# Side-chain swaps in a minibinder against a UPF0033 domain-containing protein

The target is a UPF0033 domain-containing protein, and the sequence used here may represent just one domain of it.

Target sequence: MTGPQHPEAPGLTVDGAGLLCVTLLLRLRAAVADAPAGTLVHVRATDPAAPLDLPAWCHLTGHRYLGEVDEETYALRLAADPNPTRADAPWHRADG

Its binding site spans two helical segments and the neighboring loops, where it meets a helical minibinder of 89 residues.

Starting binder sequence: MSLEEFVRKLEKAKPKELVEISREFIDENADDIEAVIKGMFIHMLFHLNGKEKGLKEALKKDPNDEDAKELLKDVMEEKAMVLKYLKNN

On the target, Leu20 leads into a helix that begins with Cys21, Val22 and Thr23. A loop carrying Asp47, Pro48 and Ala49 precedes a second helical segment, which presents Leu52, Asp53, Ala56, His59 and Leu60. A loop near the C-terminus adds Trp91, His92 and Arg93. The binder faces this surface mainly with helices 3 and 4.

All structures and outcomes described here are computed predictions, and none has been checked by experiment. Each variant is compared with its parent, the best design up to that point, and every swap is in the binder.

## p.Ser22Leu, p.Ile33Tyr and p.Asp74Val

In the starting binder, Ser22 on helix 2 rests against target Leu52, Ile33 on helix 3 meets target Leu60 and Arg93, and Asp74 on helix 4 only grazes target Leu20. With all three swapped, the variant ranks far lower. No reliable bound arrangement emerges, so the new contacts are unknown. Crowding by leucine or tyrosine is plausible, but no single swap can be blamed.

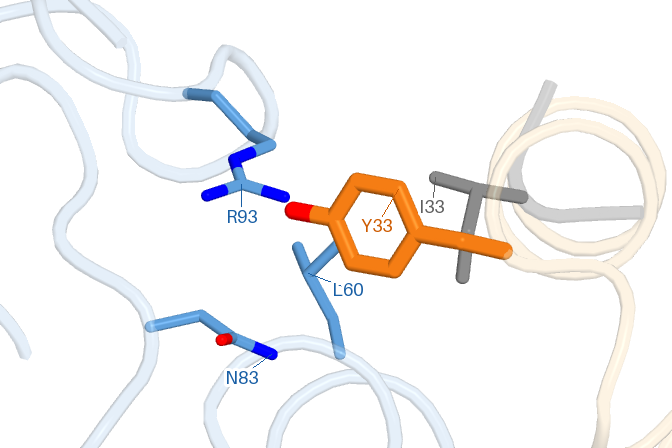
The p.Ile33Tyr swap, with the old side chain gray, the new one orange, and target Leu60, Asn83 and Arg93 blue. Each close-up shows one of several predicted models, with close polar atoms joined by dashes; some don't hold up in repeat predictions, and the text doesn't count them.

## p.Glu78Gln and p.Asn89Ser

Binder Glu78, on helix 4, lies against target Leu20 and Val22 and hydrogen-bonds to the backbone of Val22 and Thr23 and to the Thr23 side chain. The binder's terminal Asn89 has no consistent target contact. This pair of swaps ranks far below the parent, and the binder's placement becomes uncertain. Position 78 is the likelier cause, though it is not isolated: a carboxylate suits the free backbone NH groups at the start of a helix better than a neutral amide does.

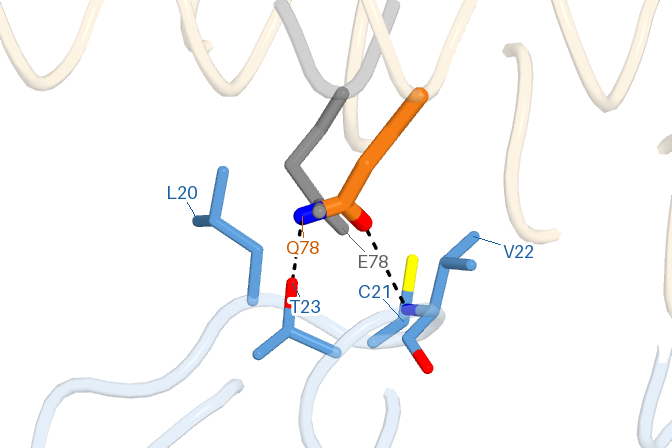
The p.Glu78Gln swap beside target Leu20, Cys21, Val22 and Thr23.

## p.Phe41Ala

Phe41, midway along binder helix 3, leans on target Trp91. Trimmed to alanine, the design ranks far higher and becomes the parent. Ala41 still touches Trp91, while contacts shift around it. Binder Val19 gains target Ala49, binder Ile37 gains target His92, and binder Met40 trades target Leu25 and Leu52 for Leu60. The rigid phenyl ring probably takes up too much room beside the tryptophan for the helix to settle well.

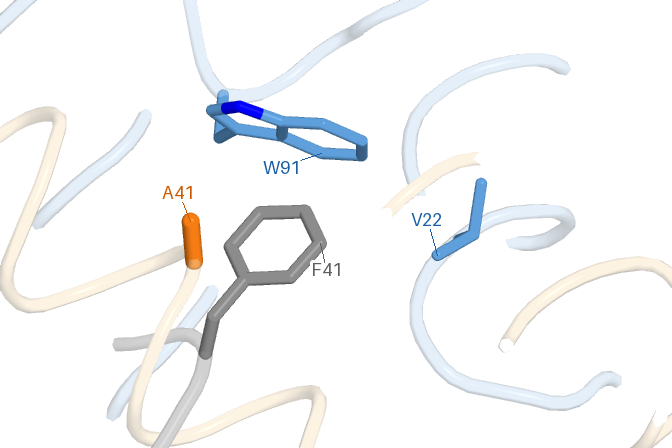
The p.Phe41Ala swap with target Val22 and Trp91.

## p.Ile33Leu

Binder Ile33 touches both Leu60 and Arg93 of the target. Its isomer leucine ranks lower. The new side chain keeps Arg93 but loses Leu60, and binder Ser22 parts from target Leu52. Since size and hydrophobicity hardly change, the position of the branch seems to matter.

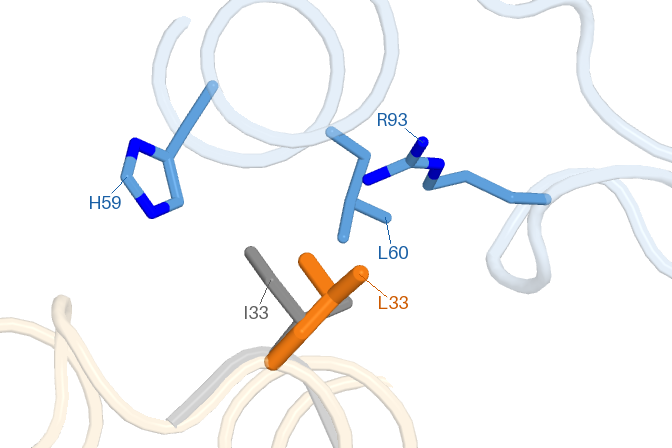
The p.Ile33Leu swap near target His59, Leu60 and Arg93.

## p.Glu78Tyr

Tyrosine replaces the binder glutamate that hydrogen-bonds to target Val22 and Thr23. The variant ranks far lower and yields no dependable model of the complex. This single swap shows that position 78 matters in its own right. A bulky phenol presumably cannot reproduce the bonds of a compact, charged group with two acceptor oxygens.

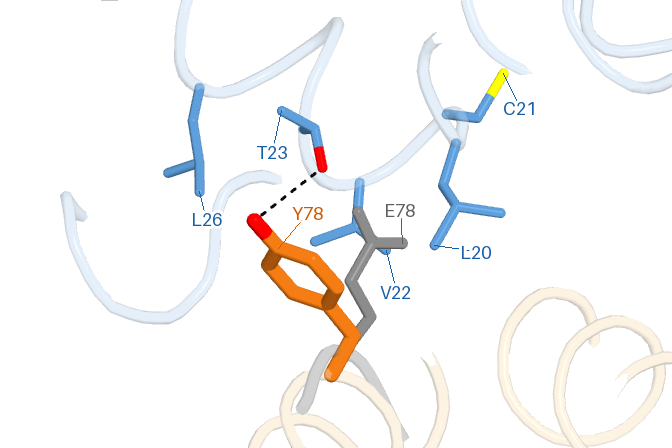
The p.Glu78Tyr swap with target Leu20, Cys21, Val22, Thr23 and Leu26.

## p.His43Met

In the parent, His43 of helix 3 sits against target Leu52. Methionine here lowers the ranking. It touches target Ala49 as well as Leu52, but binder His47 loses its packing against target Asp47, and binder Ile26 replaces Ser22 on target Leu52. The added nonpolar contact may not repay these rearrangements.

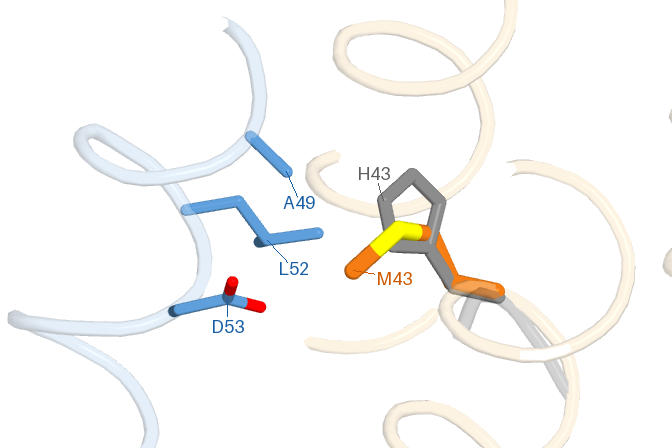
The p.His43Met swap beside target Ala49, Leu52 and Asp53.

## p.Val75Trp, p.Glu78Leu and p.Met81Arg

These swaps run along binder helix 4, where Val75 contacts target Leu20, Glu78 bonds to target Val22 and Thr23, and Met81 meets target Val22 and Asp88. The combination falls far below the parent, with no trustworthy binding geometry. A leucine side chain cannot form the glutamate's hydrogen bonds, which may be explanation enough, although the large tryptophan and charged arginine could contribute.

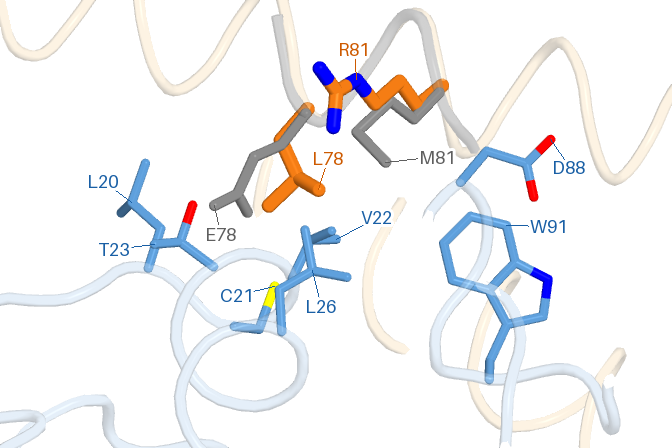
The p.Glu78Leu and p.Met81Arg swaps, overlaid on the parent's pose, near target Leu20, Val22, Thr23, Asp88 and Trp91.

## p.Val36Leu

Val36 on binder helix 3 nestles against target His59 and Leu60. Leucine, one carbon larger, ranks lower. It keeps both partners, but binder Ile33 loses target Leu60, and the binder's contacts around target Leu52 are reshuffled. The longer side chain may push its neighbors out of position.

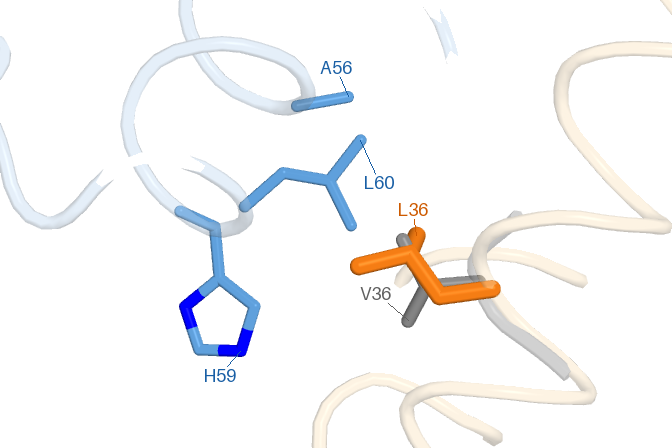
The p.Val36Leu swap with target Ala56, His59 and Leu60.

## p.Lys51His

Binder Lys51, on helix 3, lies along target Leu20 and forms a salt bridge with target Asp47. The histidine variant ranks about level with the parent, which is retained. Histidine preserves the Leu20 contact and offers Asp47 a hydrogen bond, so one polar interaction apparently stands in for another.

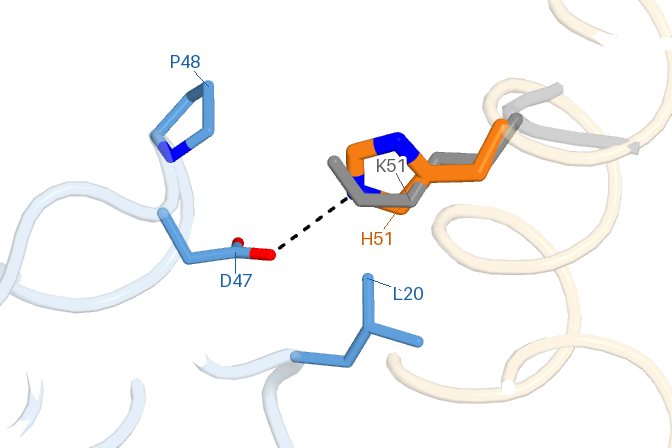
The p.Lys51His swap near target Leu20, Asp47 and Pro48.

## p.Ile33Leu, p.Ile37Val and p.Leu48Ile

Three aliphatic residues of binder helix 3 change together. Ile33 touches target Leu60 and Arg93, Ile37 touches target Leu60, Trp91 and His92, and Leu48 covers target Cys21. The result ranks far lower. Binder Leu33 exchanges target Leu60 for His59, Val37 keeps its predecessor's partners, and Ile48 only brushes target Cys21 and Val22. Because p.Ile33Leu is unfavorable alone, it probably explains part of the drop; the share of the others is unresolved.

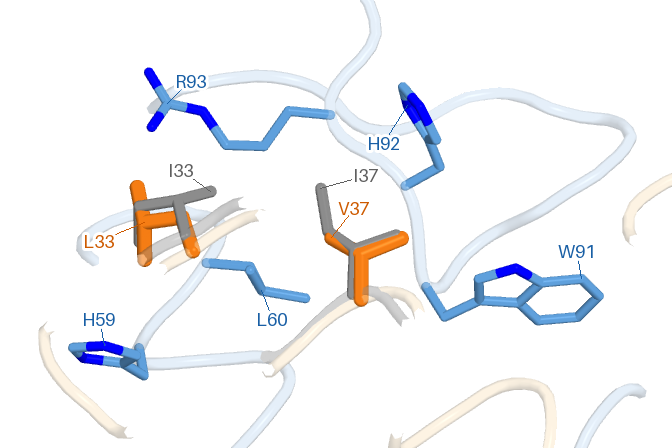
The p.Ile37Val and p.Ile33Leu swaps with target His59, Leu60, Trp91, His92 and Arg93.

## p.Met40Phe, p.His47Asn and p.Val75Arg

Binder Met40 lies among target Ala56, Leu60 and Trp91. Further along helix 3, His47 hydrogen-bonds to target Asp47 and rests on it and Ala49, while Val75 of helix 4 meets target Leu20. Together the swaps rank far below the parent.

Binder Phe40 additionally reaches target Leu25, Asp53 and Trp57, Asn47 keeps only the hydrogen bond, and Arg75 stays on target Leu20. Meanwhile binder Glu78 loses target Leu20 and its bond to the Val22 backbone. That disturbance may outweigh the ring's wider contacts.

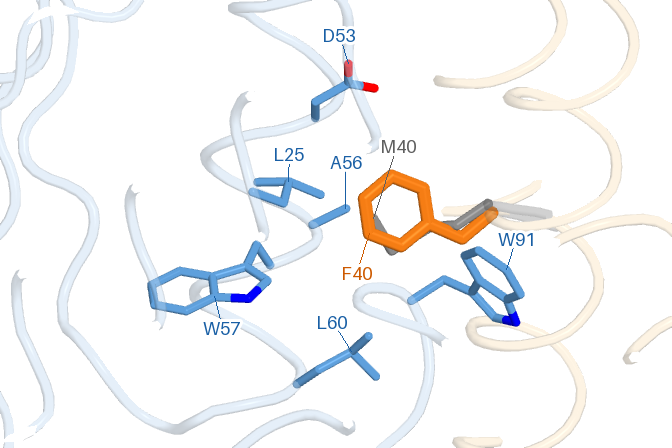
The p.Met40Phe swap among target Leu25, Asp53, Ala56, Trp57, Leu60 and Trp91.

## p.Ile37Thr and p.Glu78Tyr

The parent's Ile37 contacts target Leu60, Trp91 and His92, and its Glu78 caps the target helix at Val22 and Thr23. Swapping both sends the ranking far lower. Binder Thr37 loses target Leu60. Binder Tyr78 bonds to the side chain of target Thr23 but makes neither backbone bond, and the salt bridge from binder Lys51 to target Asp47 disappears. Given the result for tyrosine alone, the lost helix cap is the likely main cause.

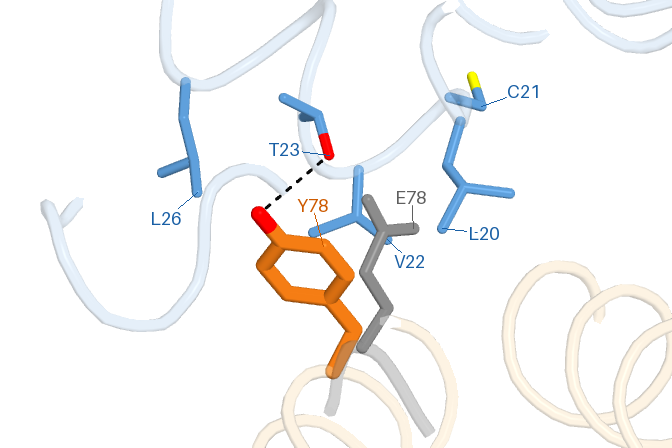
The p.Glu78Tyr swap beside target Leu20, Cys21, Val22, Thr23 and Leu26.

## p.Tyr85Phe

Tyr85 on binder helix 4 lies against target Trp91 and His92. Removing its hydroxyl leaves the ranking essentially unchanged, and the swap is not carried forward. Phenylalanine keeps both contacts, suggesting that the ring does most of the work.

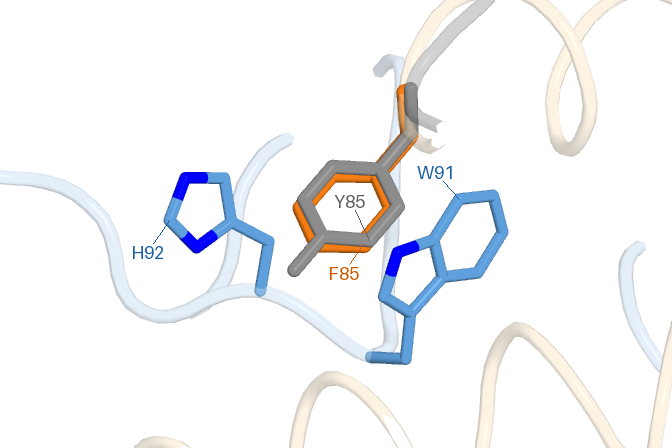
The p.Tyr85Phe swap with target Trp91 and His92.

## p.Arg23Lys, p.Ala41Leu and p.Leu48Gln

Arg23 on binder helix 2 skims target Pro51 and Leu52. On helix 3, Ala41 touches target Trp91 and Leu48 touches target Cys21. This variant ranks higher, and all three swaps pass into the new parent.

Binder Lys23 settles on target Leu52, joined by binder Val19 and Ile26. Binder Leu41 keeps target Trp91, whereas Gln48 has only a glancing contact with target Cys21 and Val22. Closer packing around Leu52 could explain the gain, but no swap can be credited individually.

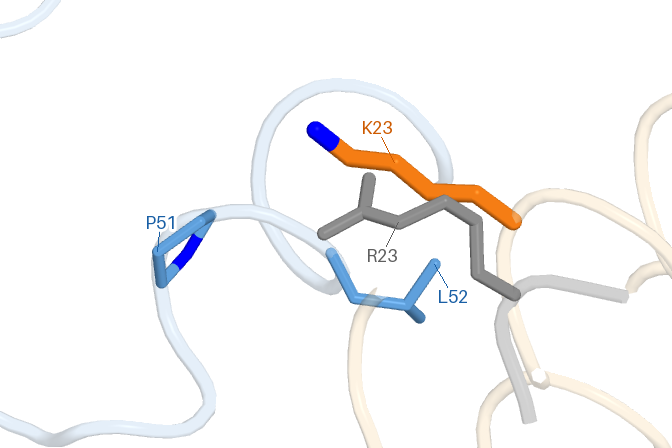
The p.Arg23Lys swap near target Pro51 and Leu52.

## p.Tyr85Ser

Serine removes the ring that binder Tyr85 sets against target Trp91 and His92. The design ranks below its parent. Ser85 still touches Trp91 and even hydrogen-bonds to it, but His92 is out of reach, and binder Ile37 also loses Trp91. The new bond appears a poor substitute for a broad aromatic surface.

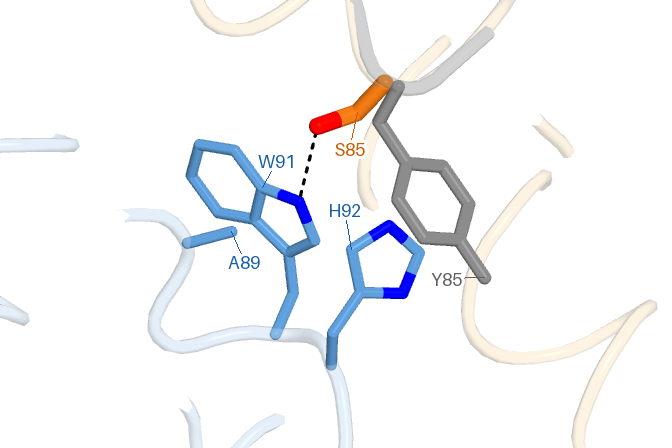
The p.Tyr85Ser swap beside target Ala89, Trp91 and His92.

## p.Ile37Glu and p.Leu41Ala

In the current parent, Ile37 contacts target Leu60 and Trp91, and Leu41, one turn along the binder helix, contacts the same tryptophan. The double swap ranks higher and is kept.

Binder Glu37 lies against target Leu60 and His92 and hydrogen-bonds to the backbone of target Arg93. Binder Ala41 retains target Trp91, which binder Met40 now reaches too, and binder His47 gains a bond to target Asp47. Glutamate may combine packing through its methylenes with a polar anchor at its tip, while alanine may free space for the tryptophan. Their contributions are not separated.

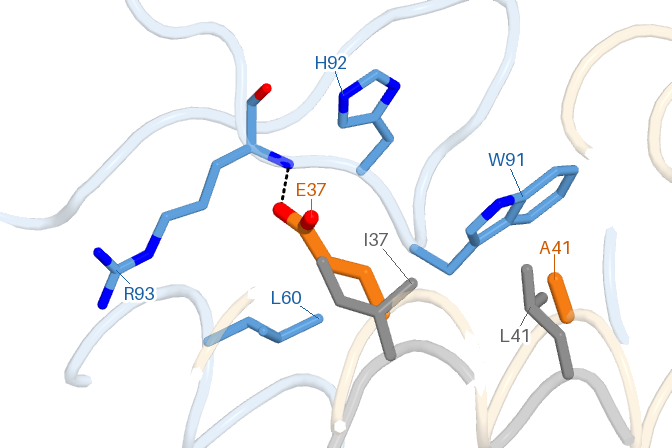
The p.Ile37Glu and p.Leu41Ala swaps with target Leu60, Trp91, His92 and Arg93.

## The design with p.Arg23Lys, p.Ile37Glu, p.Phe41Ala and p.Leu48Gln

This last variant is the best overall. It differs from the starting binder by these four swaps, ranks far higher than it, and has a confidently predicted interface.

Final binder sequence: MSLEEFVRKLEKAKPKELVEISKEFIDENADDIEAVEKGMAIHMLFHQNGKEKGLKEALKKDPNDEDAKELLKDVMEEKAMVLKYLKNN

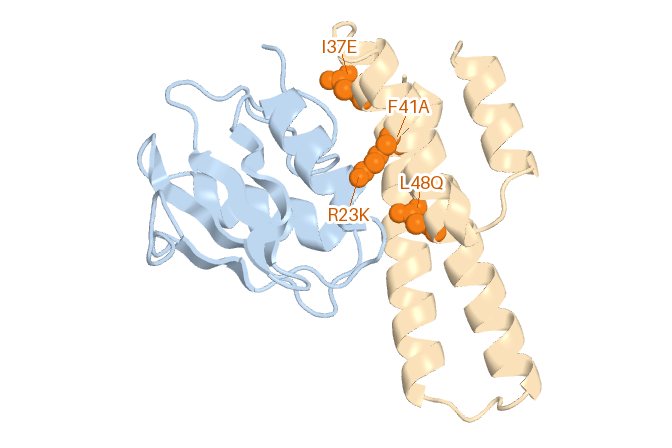
The whole final complex, with the target pale blue, the binder pale orange, and side chains that differ from the start as orange spheres.

## What this target wants from a binder

The predictions most clearly favor glutamate at binder position 78, capping the target helix at Val22 and Thr23. Every variant that replaces it ranks far lower.

Around target Trp91 and His92, they favor an aromatic ring at binder position 85, either tyrosine or phenylalanine, but alanine over phenylalanine at 41. Leucine at 41 appears tolerable, though the best design pairs alanine with a Glu37 that reaches the target backbone.

Near target His59 and Leu60, the binder's β-branched Ile33 and Val36 are each preferred to leucine. Binder His43 is preferred to methionine beside target Leu52, and binder position 51 accepts lysine or histidine as a polar partner for target Asp47. Binder Lys23, Met40, Met44, His47, Val75 and Met81 also line the interface, but no single swap establishes their preferences.

The modelled results argue against losing the carboxylate at 78, placing a phenyl ring at 41, shrinking 85 to serine, or treating similar aliphatic side chains as interchangeable at 33 and 36.